An aspartate in a loop just past a helix sat at the centre of this site on the TlpA family protein disulfide reductase from Neolewinella litorea. The binder was an antibody Fv, numbered here sequentially along each chain. All structures and binding effects below were computed, and none was measured.

Target: MVFVNFWAEWCPPCLAEMPGIDRLYRDFADDERVAFLLVNVDADFRKGREWVERRGFAFPIYHLRGPLPGELEATSLPTTYVLGPAGEVLLVHRGMADYDTREFRERLDHLADEVAGAR

Starting Fv: VH: EVQLVESGAEVKKPGASVKVSCKASGYTFTRSSSHWVRQAPGQRLEWMGWILDKSDFAKYSQKFQDRVTITRDTSASTAYMELSSLRSEDTAIYYCARRERVVLWFLRRLRLERFDYWGQGTLVTVSS VL: QSALTQPASVSGSPGQSITISCTGTSSEKRLVRVVSWFQQHPGKAPKLMLYDVSKRSSGVSSRFSGSKSGNTASLTISGLQAEDEADYYCSSERRRSLWVFGGGTKLTVL

That aspartate, target Asp30, began an acidic run with Asp31 and Glu32. In the starting model, my first baseline for comparison, it was surrounded by heavy-chain Ser33, His35, Trp50 and Arg99 and light-chain Ser97.

The first mutant was heavy-chain S33T in CDR-H1, where the serine hydrogen-bonded to target Asp30. It was predicted to bind more tightly and became the baseline. Threonine kept the hydrogen bond and also packed against Asp30, so its extra methyl probably improved the fit without sacrificing the hydroxyl.

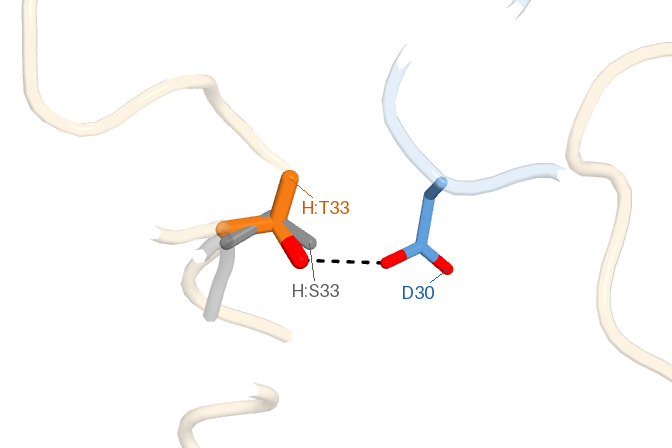
Heavy-chain S33T beside target Asp30, with the old side chain gray, the new one orange and the target blue. Dashes in these pictures mark polar contacts in a single prediction; the text goes by what most predictions agree on, which may be fewer bonds.

Next, heavy-chain T33E was paired with light-chain R96K in CDR-L3. Thr33 held target Asp30, while Arg96 formed salt bridges with target Asp27 and Asp109. The pair was expected to hurt badly. No reliable pose emerged, but a glutamate facing Asp30 would plausibly repel it. The lysine's share could not be separated out.

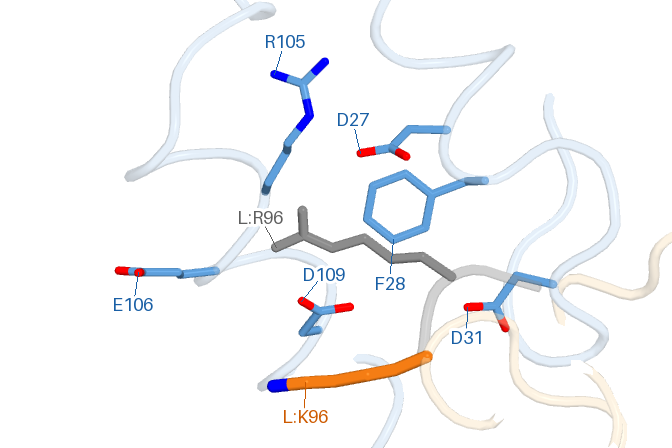
Light-chain R96K, overlaid on the baseline pose near target Asp27, Phe28, Arg105 and Asp109.

Light-chain R95N/S97Y changed an arginine that paired with target Asp113 and a serine that hydrogen-bonded to the backbone of target Asp30 and Asp31. Predicted binding was far weaker, and the complex could not be modelled with confidence. Losing the salt bridge or crowding the loop with tyrosine could each have contributed.

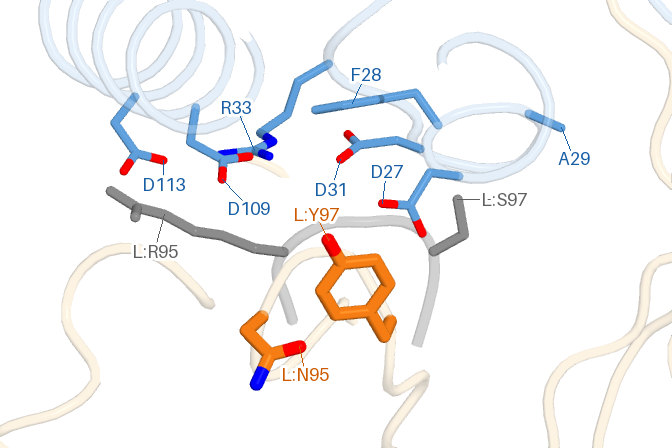
Light-chain R95N/S97Y, overlaid on the baseline pose near target Asp27, Asp31, Arg33 and Asp113.

Heavy-chain L52I altered a CDR-H2 leucine resting against target Arg26 and Ala29. Predicted binding was essentially unchanged, so leucine stayed. Isoleucine kept both contacts and reached target Ala58, but salt bridges to target Asp27 disappeared elsewhere, perhaps offsetting the gain.

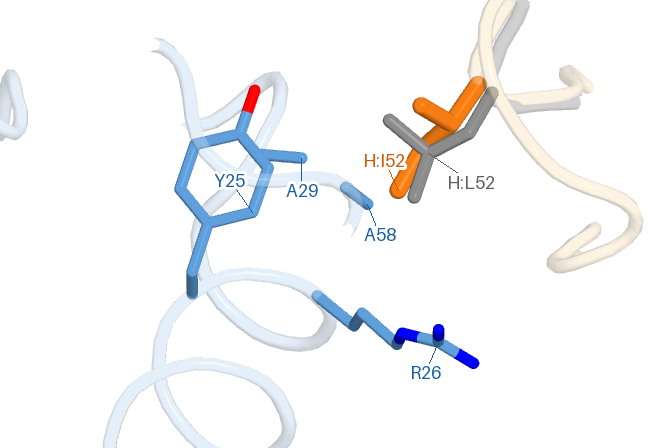
Heavy-chain L52I with target Tyr25, Arg26, Ala29 and Ala58.

Heavy-chain R99K in CDR-H3 came with light-chain R96G. Arg99 bound target Asp30 through a salt bridge and a hydrogen bond to its backbone, and lay against Glu32. Arg96 paired with target Asp27 and Asp109 but also sat near the positive Arg105. Together the replacements were predicted to boost binding, and both joined S33T in the baseline.

Lys99 preserved the Asp30 interactions and added a salt bridge to Glu32. Gly96 made no lasting contact, while light-chain Arg30 took up a salt bridge with Asp109. Better charge pairing, relief of repulsion or a more flexible CDR-L3 might explain the gain, but neither replacement was tested alone.

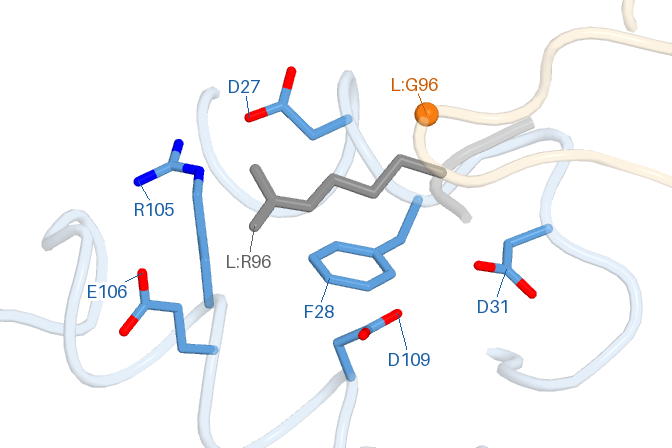
Light-chain R96G with target Asp27, Phe28, Arg105 and Asp109.

In light-chain E93P/S97Q, the original glutamate lay close to the target's acidic run and hydrogen-bonded to the Glu32 backbone, while the serine rested on Asp30. This mutant was predicted to bind much more weakly. Pro93 touched Glu32 without the hydrogen bond, Gln97 had no stable partner, and heavy-chain Thr33 and Lys99 lost part of their hold on Asp30. Any benefit from removing a negative charge was apparently outweighed by a poorer fit.

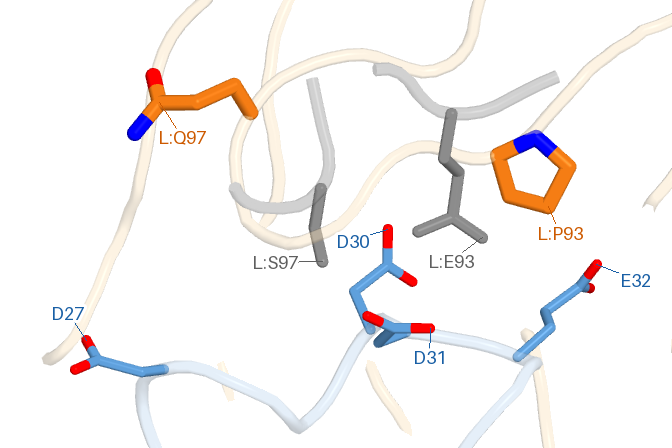
Light-chain E93P/S97Q with target Asp27, Asp30, Asp31 and Glu32.

Heavy-chain R114N replaced a CDR-H3 arginine that packed against target Glu32 and formed a salt bridge with it. This alone was predicted to diminish binding sharply. There was no trustworthy pose to inspect, but a short, neutral asparagine cannot supply that ion pair, which suggested the charge mattered.

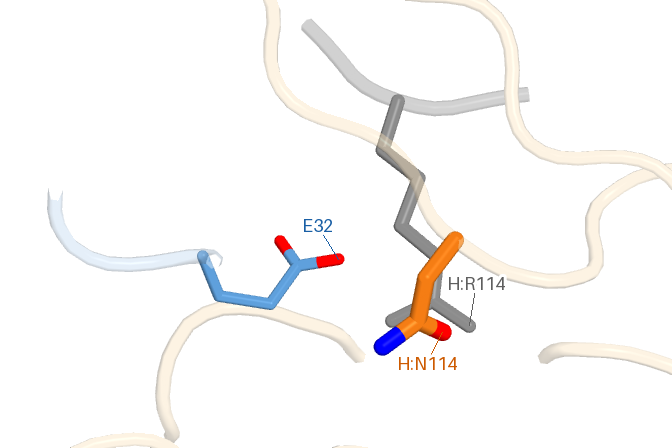
Heavy-chain R114N, overlaid on the baseline pose beside target Glu32.

Heavy-chain L52W/K99H put rings in place of the leucine on target Arg26 and Ala29 and the lysine bridging target Asp30 and Glu32. A large loss of binding was predicted, with the Fv's placement left uncertain. Tryptophan may have been too bulky, and a mostly neutral histidine would be a poor substitute between two carboxylates.

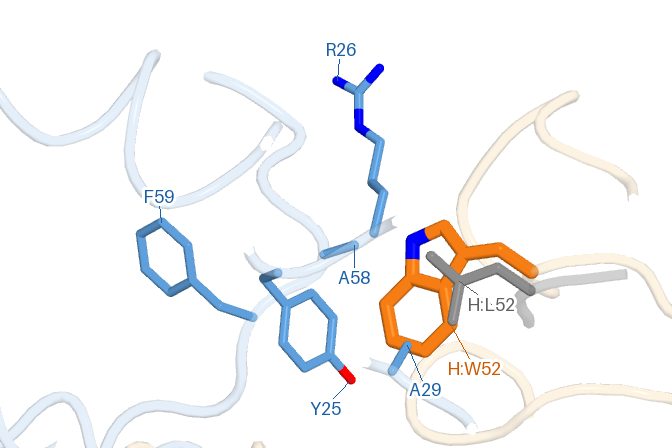
Heavy-chain L52W, overlaid on the baseline pose near target Tyr25, Arg26, Ala29 and Ala58.

Light-chain S97A removed only the hydroxyl from the serine lying against target Asp30. It was expected to hurt, though less severely than the earlier losses. Alanine still touched Asp30, so the contacts did not explain the result well.

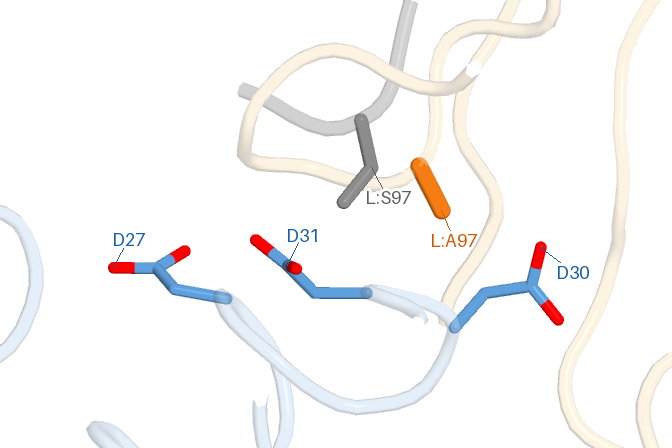
Light-chain S97A with target Asp27, Asp30 and Asp31.

Heavy-chain L52I then returned on the newer baseline, where leucine still touched target Arg26 and Ala29. Again it made no real difference to predicted binding and was not kept. Isoleucine met the same residues, suggesting that either aliphatic shape fitted.

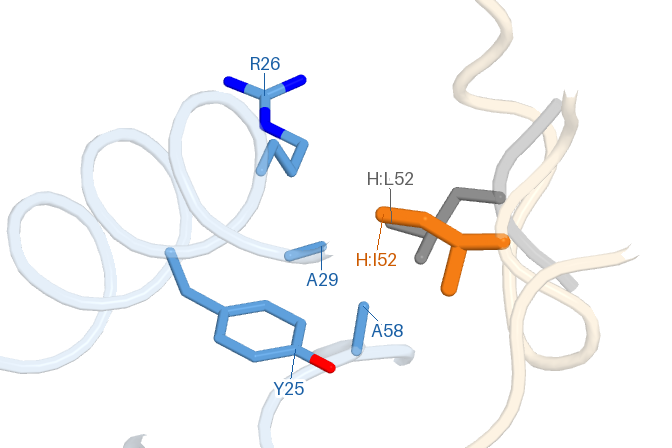
Heavy-chain L52I near target Tyr25, Arg26, Ala29 and Ala58.

Another mutant combined heavy-chain F57H in CDR-H2 with light-chain S97P. The phenylalanine covered target Arg26 and Asp27, and the serine adjoined Asp30. Binding was predicted to fall steeply. His57 retained only Arg26, Pro97 made no consistent contact, and heavy-chain Thr33 and His35 lost their hydrogen bonds to Asp30. New hydrogen bonds elsewhere seemingly could not compensate for the disturbed pocket.

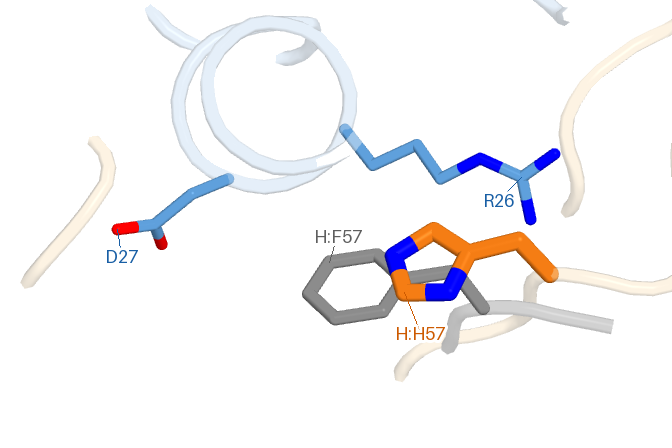
Heavy-chain F57H with target Arg26 and Asp27.

Heavy-chain T33Y exchanged the threonine that hydrogen-bonded to and packed against target Asp30 for another hydroxyl-bearing residue. The mutant was predicted to bind far more weakly and gave no dependable pose. Tyrosine carries its hydroxyl on a long, rigid ring, which probably did not fit where serine and threonine had.

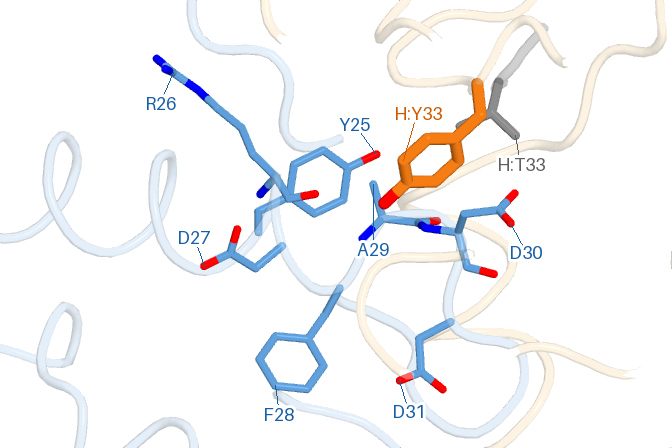
Heavy-chain T33Y, overlaid on the baseline pose along target Tyr25 through Asp31.

Light-chain S97E revisited the serine next to target Asp30. This replacement was expected to hurt greatly. Glutamate only grazed Asp30, which lost its hydrogen bonds to heavy-chain Thr33 and His35 and paired with heavy-chain Lys59. Added length and like charge likely pushed the aspartate out of position.

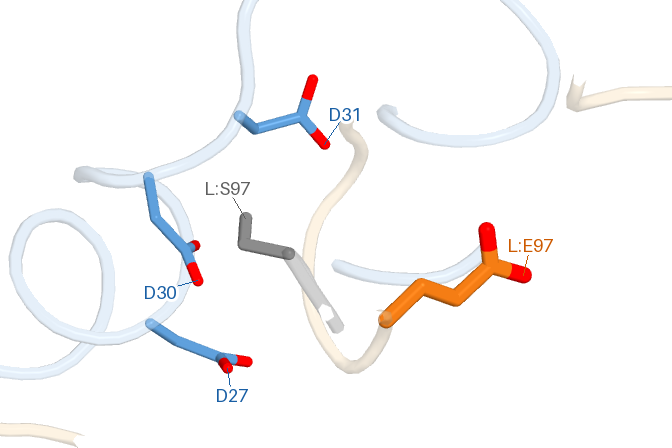
Light-chain S97E with target Asp27, Asp30 and Asp31.

Heavy-chain R31A in CDR-H1 was tried with light-chain V34E in CDR-L1. The arginine had leaned on target Pro60, and the valine on target Glu32 and Arg33. The combination was predicted to diminish binding substantially. The Fv adopted a different pose, with Ala31 just brushing target Phe45 and Arg49 and Glu34 lacking a steady partner. Repulsion from Glu32 was a plausible cause, though the lost arginine may also have mattered.

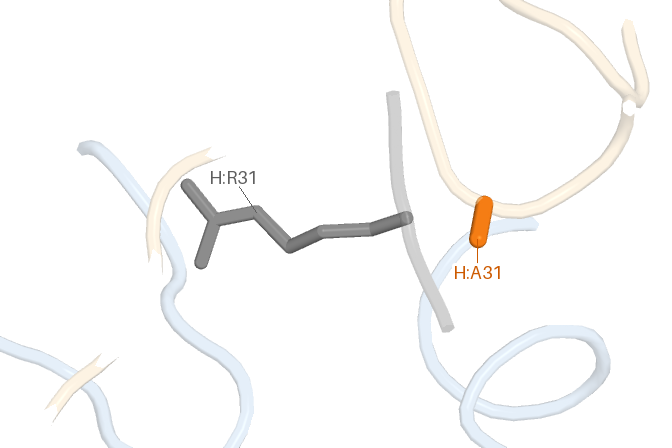
Heavy-chain R31A, with the baseline Fv overlaid on the mutant's pose and no target residue near enough to draw.

Heavy-chain R31W accompanied light-chain R95N. Arg31 lay on target Pro60, while Arg95 by now only skimmed target Glu106 and Asp109. Much weaker binding was predicted. The pose changed here too, putting Trp31 against target Arg46 and Asn95 marginally against target Phe57. Both positions had featured in other unfavorable pairs, so either arginine might have helped orient the Fv, but neither was isolated.

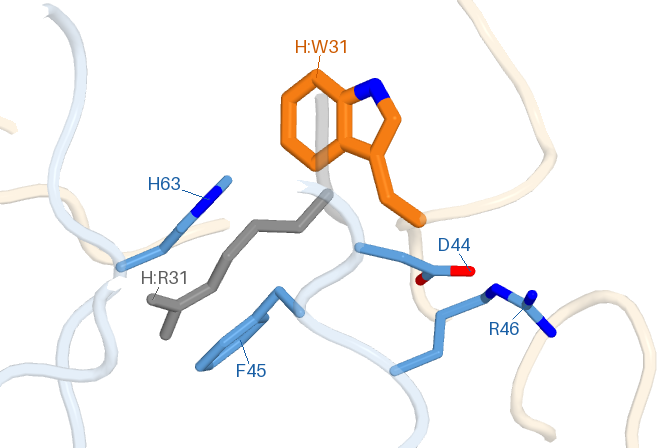
Heavy-chain R31W near target Asp44, Phe45, Arg46 and His63, with the baseline Fv overlaid on the mutant's pose.

The best design carried heavy-chain S33T/R99K and light-chain R96G, and was predicted to bind far more tightly than the start, with a confidently modelled interface.

Final Fv: VH: EVQLVESGAEVKKPGASVKVSCKASGYTFTRSTSHWVRQAPGQRLEWMGWILDKSDFAKYSQKFQDRVTITRDTSASTAYMELSSLRSEDTAIYYCARKERVVLWFLRRLRLERFDYWGQGTLVTVSS VL: QSALTQPASVSGSPGQSITISCTGTSSEKRLVRVVSWFQQHPGKAPKLMLYDVSKRSSGVSSRFSGSKSGNTASLTISGLQAEDEADYYCSSERRGSLWVFGGGTKLTVL

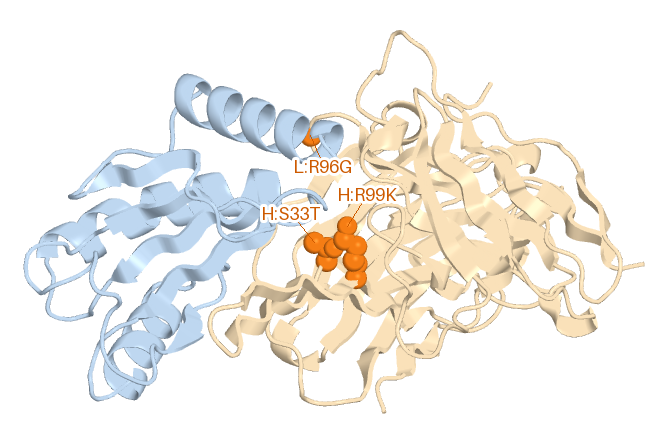
The final complex, with the target pale blue, the Fv pale orange and side chains that differ from the start as orange spheres.

Overall, the predictions favored a snug polar pocket for target Asp30, backed by positive charge. That meant threonine at heavy-chain 33 and serine at light-chain 97, alongside hydrogen bonds from heavy-chain His35 and light-chain Trp99. Heavy-chain Lys99 bridged Asp30 and Glu32, and heavy-chain Arg114 also paired with Glu32. With Lys99 present, light-chain 96 could do without a side chain.

Around that core, heavy-chain 52 accepted leucine or isoleucine. Heavy-chain Arg101 bound the target loop's backbone, and the hydrophobic CDR-H3 tip covered target Val2, Ala35, Leu37 and Leu83, though neither was varied. The predictions argued against bulky or acidic residues beside Asp30 and against removing the cations facing the acidic run. On the weaker evidence of paired replacements, they also favored avoiding prolines in CDR-L3 and keeping heavy-chain Arg31 and Phe57 and light-chain Val34 and Arg95.